# Side-chain recognition between an antibody Fv and a DUF1653 protein

The target was a DUF1653 domain-containing protein from the Terrabacteria group: MREIEENKTYRHFKGNVYKVLFIGNDSEKTDENGNPVKVVIYKSNHDGKIWVRPYDNFISKVDKEKYPSAEQEYRFEMVD

The starting binder was an antibody Fv: VH: DVQLQESGPSLVKPSQTLSLTCSVTGDSITTNGYSWIRKFPGNRLEYMGYVNDEGNSFYNPSLKSRISITRDTSKNQYYLDLNSVTTEDTATYYCANFLLYYWGQGTLVTVSA VL: DIVLTQSPATLSVTPGNSVSLSCRASQSVLKLLHWYQQKSHESPRLLIKAASTLASGIPSRFSGSGSGTDFTLSINSVETEDFGMYFCQQSFNYPLTFGGGTKLEIK

The predicted pose of the binder on its target:
Amino acid sequence: MREIEENKTYRHFKGNVYKVLFIGNDSEKTDENGNPVKVVIYKSNHDGKIWVRPYDNFISKVDKEKYPSAEQEYRFEMVD
Amino acid sequence: DVQLQESGPSLVKPSQTLSLTCSVTGDSITTNGYSWIRKFPGNRLEYMGYVNDEGNSFYNPSLKSRISITRDTSKNQYYLDLNSVTTEDTATYYCANFLLYYWGQGTLVTVSA
Amino acid sequence: DIVLTQSPATLSVTPGNSVSLSCRASQSVLKLLHWYQQKSHESPRLLIKAASTLASGIPSRFSGSGSGTDFTLSINSVETEDFGMYFCQQSFNYPLTFGGGTKLEIK
């Protein structure tokens, strides 16, 4: 539904800002259709750490039951 | 409905540790991050650092490891410790949420002999 | 650190007139630039988030514009309650930094 763009800046719903470096594939995990699990590799603006998470998690909506005060609809939203 | 309240001493002697508490009501510190900011005489604002919802902290390098920001989730409070203070640390200290949407009232801390 | 330079330092205005306040960043902060009002003896109040989004409860006479390095806060038809200090703040990089402020005062 949403497409994530490399080299674009995204705000996490908790407020930190990240740059997506790469969209990649997990070399050892596949989804139920046999495709490699896609991952997003991203870098924190606040401390420079490089993170990875599954693509489907990256594009997902905020769990409003757990975080009812969150103003953002999606866990990550582009700011560029 | 989220409210933040600073508490602690208004006067601290040089070389001592300045210790402040921020009490949070209307929100859980386990689902949001919180920050300390100070305003010097002359209207200069300085971001001091934060503690995130997992208990991990970031500190402004300008404070050169004199700063510690911690929390107690059972009390829904977070804390500022600033070591080895000088008169240059005289400021109004504010707690705020991570996004700086909500600020406490602020507390003036004077550092003097 | 990203330096935010606000101008003018002081702005005198007759109520009913419109004003614009400037904030310039030392490098691009995209749209991650926010505006605050602080009146005497009060804590800062968020006015504008992300360059142009009006914060909840803020009158529509306030507006923001800009991206990258040049940002403007506009107040259409200034009211007496608007006098005080205005600060910009960036959330692009840490540490978060604030501008030096613009004092809005009655002419």

Residues are numbered sequentially along each chain, not by an antibody scheme. All structures and binding outcomes were computed rather than measured.

The site on the target combined strand residues T9, R11, G15, N16 and V17 with loop residues including K14, N45, H46, Y67, S69, E71, V79 and D80. In the starting model, heavy-chain CDR-H3 lay across target K14 to N16 and reached E71. Salt bridges joined heavy-chain D53 to target K14 and light-chain K49 to target E71. Light-chain CDR-L1 covered target T9, V17, V79 and D80, while CDR-L3 met target N45 and H46.

## 1. Light-chain F92H

For the light-chain F92H variant, the predicted affinity declined. In CDR-L3, F92 had formed a backbone hydrogen bond to target N45, whereas the histidine could not be placed reliably. Such a bond needs no particular side chain, so the loss may reflect the smaller, more polar ring. The starting design remained the running best.

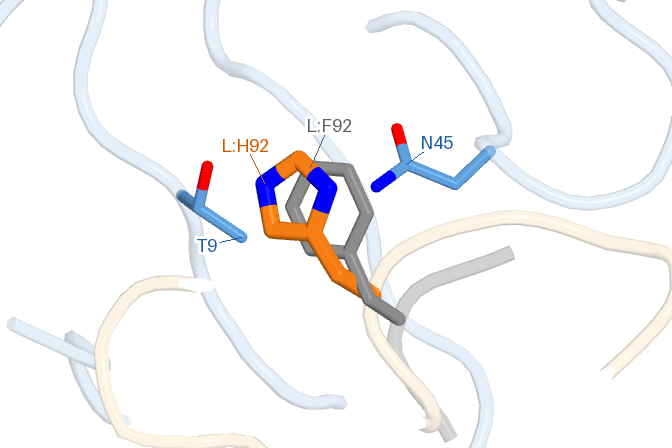
Light-chain F92H near target T9 and N45, with the old side chain gray, the new one orange and target residues blue. Only one of the repeated predictions is pictured each time, with dashes for its possible hydrogen bonds; a bond that most other predictions lack is treated as absent in the text.

## 2. Heavy-chain F98R

In the modelled complex, heavy-chain F98R was an affinity-enhancing change. The CDR-H3 phenylalanine had rested against target K14, G15 and N16. Arginine instead hydrogen-bonded to N16 and the backbone of K14, suggesting that this stretch suited a polar partner better than an aromatic ring.

Elsewhere, heavy-chain D27 and Y101 gained hydrogen bonds to target S69 and R11, respectively, and light-chain F92 settled against target N45. Heavy-chain L99 eased away from target G15. The substitution was carried forward.

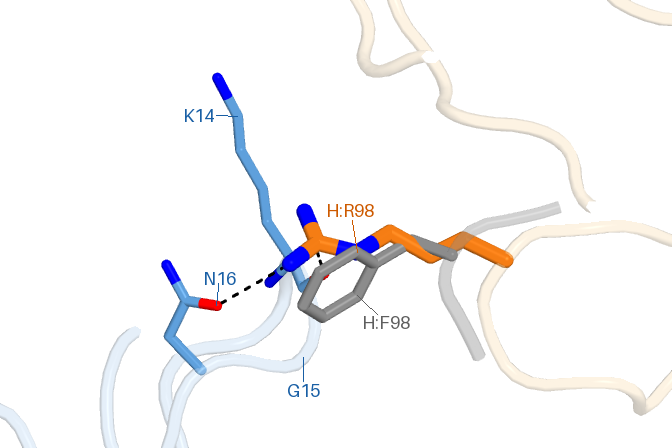
Heavy-chain F98R with target K14, G15 and N16.

## 3. Light-chain L32R

Relative to the running best, light-chain L32R greatly reduced predicted binding. The CDR-L1 leucine had made hydrophobic contact with target V17 and V79, and the model found no dependable position for arginine. A long, charged side chain was probably hard to accommodate against these valines, so leucine stayed.

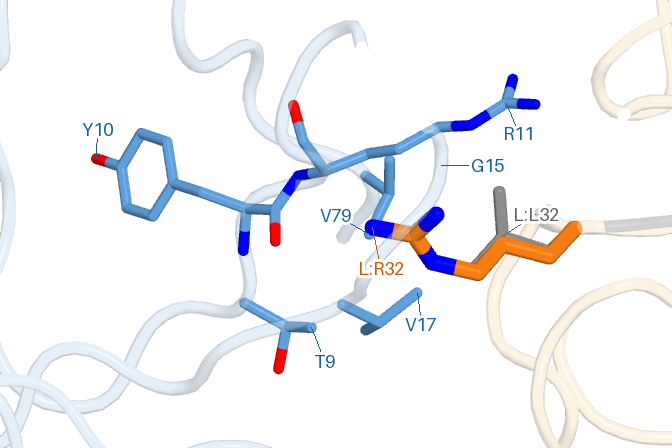
Light-chain L32R, laid onto the earlier design's pose, with target T9, Y10, R11, G15, V17 and V79.

## 4. Heavy-chain R98Q

For the heavy-chain R98Q variant, the computed affinity held roughly steady. Glutamine only grazed target K14 and N16, where arginine had formed hydrogen bonds. The contacts gained elsewhere in step 2 also disappeared, while light-chain L32 gained packing against target R11.

Arginine's particular hydrogen bonds therefore seemed dispensable, and its advantage over phenylalanine may have come from the flexible, polar character it shares with glutamine. The running best kept R98.

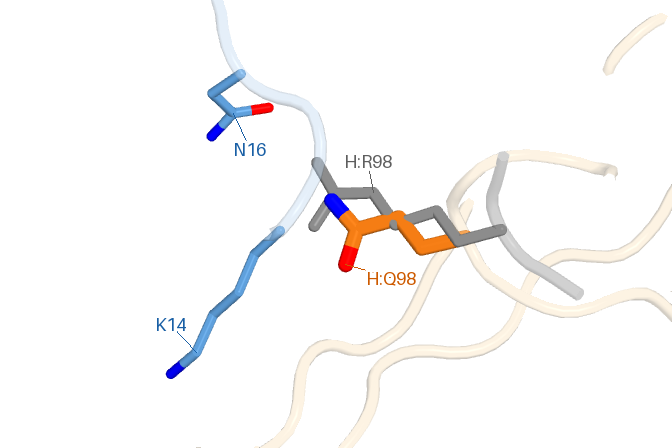
Heavy-chain R98Q with target K14 and N16.

## 5. Heavy-chain T31L/D53W

Heavy-chain T31L/D53W was predicted to be a strongly affinity-reducing change. T31 in CDR-H1 had lain against target Y67, and D53 in CDR-H2 had both packed against target K14 and paired with its charge. Neither new residue could be positioned with confidence.

Trading a salt bridge for a bulky, neutral ring was a plausible cause, but the effects of the two substitutions could not be separated. Neither was kept.

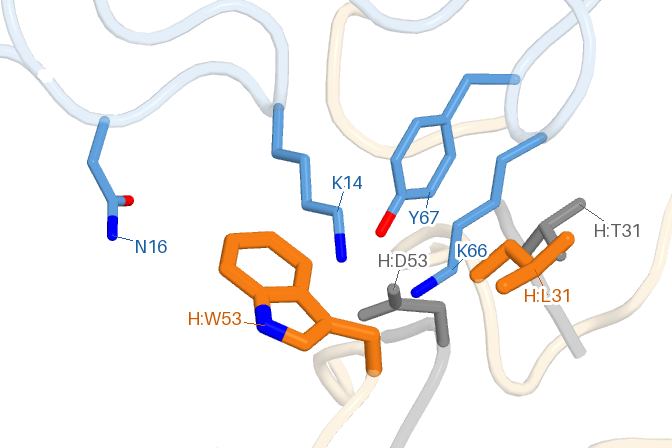
Heavy-chain T31L/D53W with target K14, N16, K66 and Y67.

## 6. Heavy-chain L99Y

What heavy-chain L99Y did to modelled binding was reduce it. This CDR-H3 leucine had only skimmed target R11, F13, K14 and G15, and the tyrosine's placement was uncertain. Light contact need not mean spare room, and the larger, stiffer side chain may have fitted poorly. Leucine was retained.

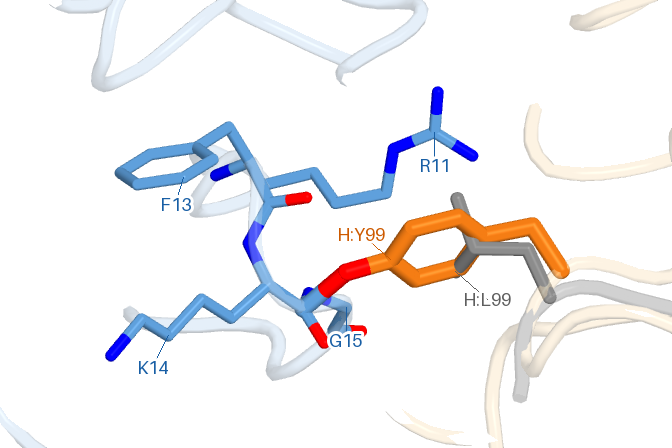
Heavy-chain L99Y with target R11, F13, K14 and G15.

## 7. Light-chain F92K

With light-chain F92K, the predicted affinity fell. Lysine preserved the backbone hydrogen bond to target N45 but lost the packing that phenylalanine now made there. Heavy-chain Y101 also lost its hydrogen bond to target R11. Together with the histidine result, this suggested a preference for a nonpolar ring at this position, and F92 stayed.

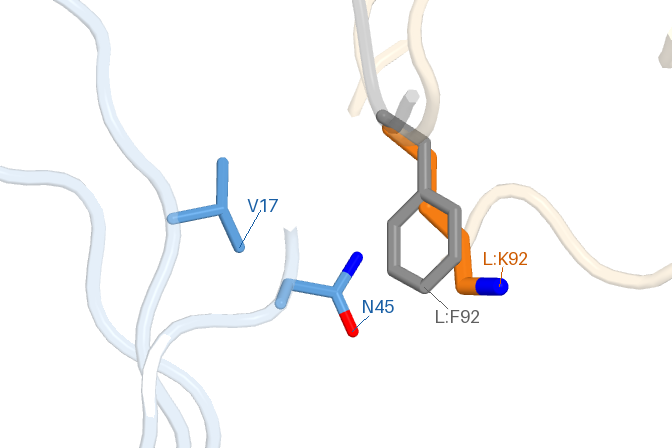
Light-chain F92K with target V17 and N45.

## 8. Light-chain Y94F

For the modelled complex, light-chain Y94F was an affinity-enhancing change. In the starting design, this CDR-L3 tyrosine had hydrogen-bonded to target N16 and leaned on H46, but in the running best it merely brushed H46. Phenylalanine restored close contact with the histidine, although the bond from heavy-chain Y101 to target R11 was lost.

A hydroxyl is costly to bury without a partner, so removing it may have let the ring seat more favorably. Y94F joined heavy-chain F98R in the running best.

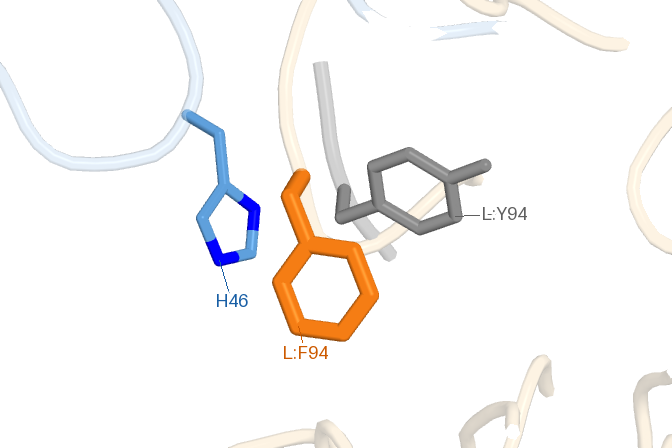
Light-chain Y94F with target H46.

## 9. Heavy-chain I29V/light-chain N93A

Relative to the running best, heavy-chain I29V/light-chain N93A did essentially nothing to predicted binding. Neither isoleucine nor valine at the CDR-H1 position made persistent contact with the target. In CDR-L3, asparagine had glanced off target N45, and alanine was similarly marginal to N45 and H46. Both positions appeared peripheral, and the pair was not adopted.

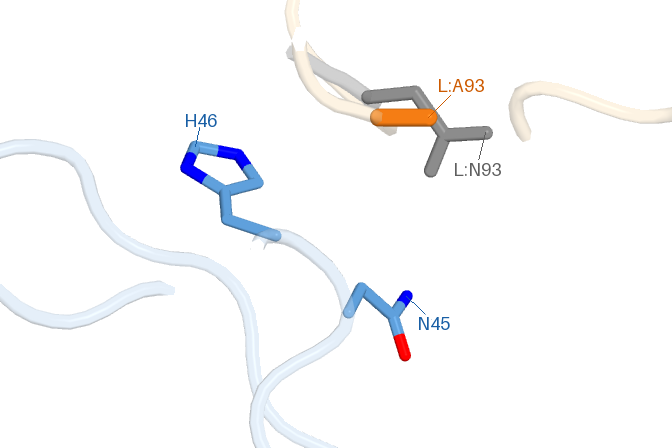
Light-chain N93A with target N45 and H46.

## 10. Heavy-chain Y101W

For the heavy-chain Y101W variant, the computed affinity declined. Tyrosine and tryptophan at this CDR-H3 position both lay against target E71, so the contacts did not explain the difference. The running best was unchanged.

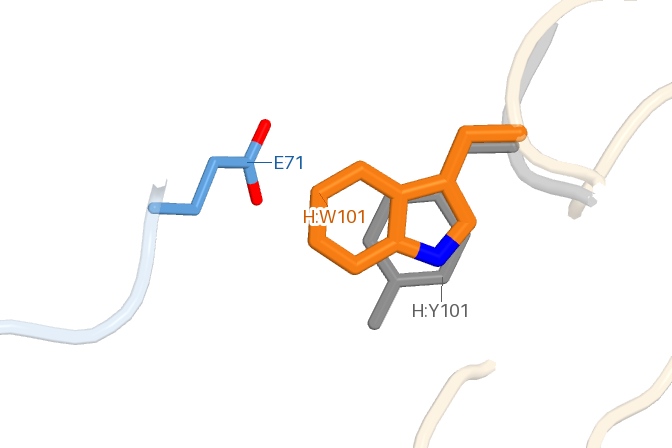
Heavy-chain Y101W with target E71.

## 11. Light-chain N93A

On its own, light-chain N93A was predicted to be an affinity-neutral change. Asparagine's faint contact with target N45 gave way to no lasting contact at all. As in step 9, the amide seemed to contribute little, and the substitution was not carried forward.

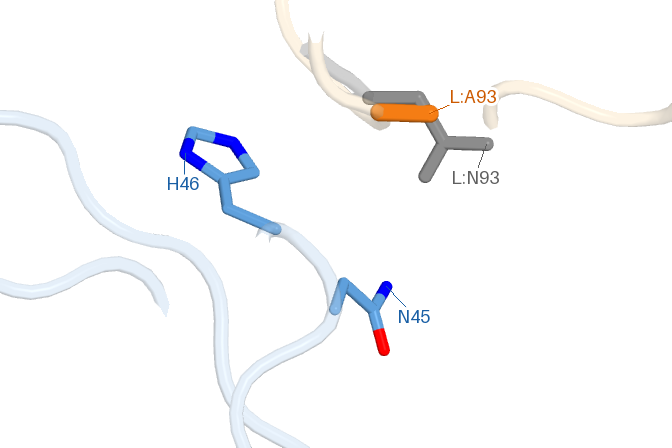
Light-chain N93A with target N45 and H46.

## 12. Heavy-chain N32S/Y101S

Compared with the running best, heavy-chain N32S/Y101S improved predicted binding. In CDR-H1, the hydrogen bond from N32 to target S69 dwindled to a slight touch by serine. In CDR-H3, S101 hydrogen-bonded to target E71, against which the tyrosine had packed. E71 also gained a hydrogen bond from heavy-chain N97 and packing from heavy-chain L99, while losing its salt bridge to light-chain K49.

The small serine may have allowed CDR-H3 to gather around the carboxylate, a reading consistent with the poorer result for tryptophan. Neither substitution was tested alone, however, so the gain belonged to the pair. Both were carried forward.

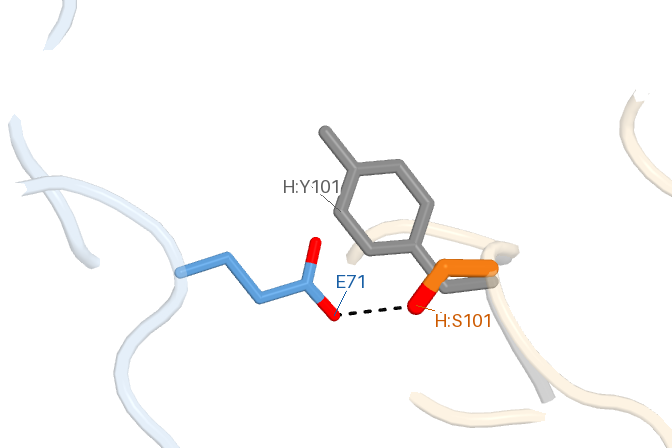
Heavy-chain Y101S with target E71.

## 13. Heavy-chain Y102G

With heavy-chain Y102G, the modelled affinity stayed about level. This tyrosine at the end of CDR-H3 had only just reached target E71, and glycine made no sustained contact. The hydrogen bond from heavy-chain N97 to target E71 vanished, suggesting that it was not decisive by itself. Y102 remained in the running best.

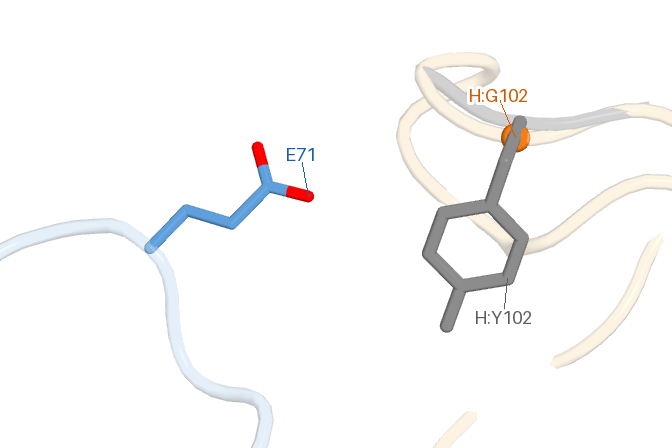
Heavy-chain Y102G with target E71.

## 14. Heavy-chain Y50V

In the computed complex, heavy-chain Y50V was a strongly affinity-reducing change. The CDR-H2 tyrosine, originally hydrogen-bonded to target H46, by now only grazed N16, and valine had no stable contact with the target.

The wider interface shifted. Target E71 lost its contacts with heavy-chain N97 and L99, and target G15 lost its packing with heavy-chain R98. Renewed contacts from heavy-chain T31 to target Y67 and from light-chain K49 to target E71 did not compensate. The tyrosine may have braced CDR-H3 in its binding conformation, and it was retained.

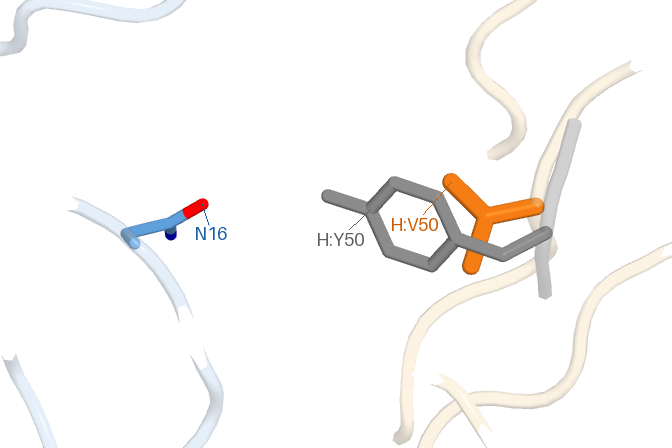
Heavy-chain Y50V with target N16.

## 15. Light-chain L32F

What light-chain L32F did to predicted binding was reduce it sharply. Leucine had sat against target R11, V17 and V79. Phenylalanine kept those partners and added T9, while heavy-chain N97 lost its bond to target E71.

That bond had been lost harmlessly in step 13, so the contacts alone did not account for the drop. Since arginine had also fared badly here, the position probably had little tolerance for side chains larger than leucine. L32 was kept.

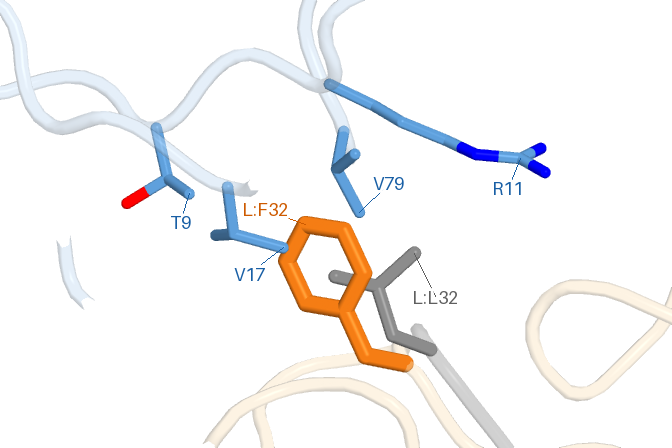
Light-chain L32F with target T9, R11, V17 and V79.

## The final design and the target's preferences

The best design overall combined heavy-chain N32S/F98R/Y101S with light-chain Y94F. It was predicted to bind far better than the starting Fv, with moderate confidence in the modelled interface.

Its sequence was: VH: DVQLQESGPSLVKPSQTLSLTCSVTGDSITTSGYSWIRKFPGNRLEYMGYVNDEGNSFYNPSLKSRISITRDTSKNQYYLDLNSVTTEDTATYYCANRLLSYWGQGTLVTVSA VL: DIVLTQSPATLSVTPGNSVSLSCRASQSVLKLLHWYQQKSHESPRLLIKAASTLASGIPSRFSGSGSGTDFTLSINSVETEDFGMYFCQQSFNFPLTFGGGTKLEIK

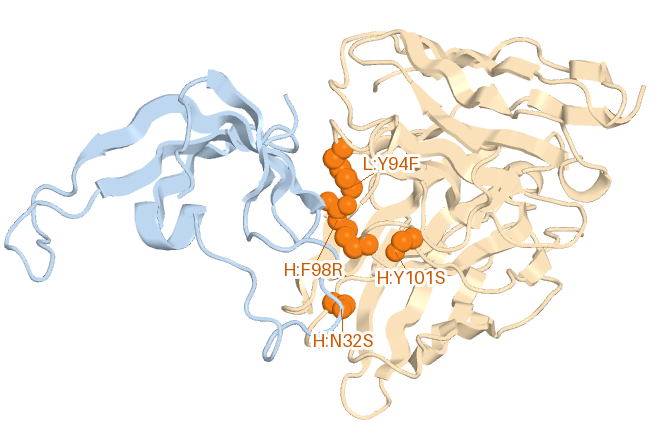
The whole final complex, with the target pale blue, the binder pale orange and side chains that differ from the start as orange spheres.

On the heavy-chain side, the predictions favored largely polar recognition. A flexible, polar residue at heavy-chain position 98 suited target K14 to N16, with arginine and glutamine about equal. A small hydrogen-bond donor at heavy-chain 101, introduced together with S32, met target E71 alongside heavy-chain N97 and L99. Heavy-chain D53 paired with target K14 and heavy-chain D27 bonded to target S69, though neither aspartate was tested in isolation.

On the light-chain side, they favored well-fitted nonpolar groups: leucine at position 32 against target R11, V17 and V79, and phenylalanines at 92 and 94 against target N45 and H46. Light-chain L30, never varied, covered target T9 and D80.

The predictions argued against larger residues at light-chain 32, polar replacements at light-chain 92, tyrosine at heavy-chain 99, tryptophan at heavy-chain 101 and the heavy-chain T31L/D53W pair. Heavy-chain I29 and Y102 and light-chain N93 tolerated smaller side chains. Sparse contact was no guarantee of such freedom, however, because the predictions strongly favored keeping heavy-chain Y50 even when it scarcely reached the target.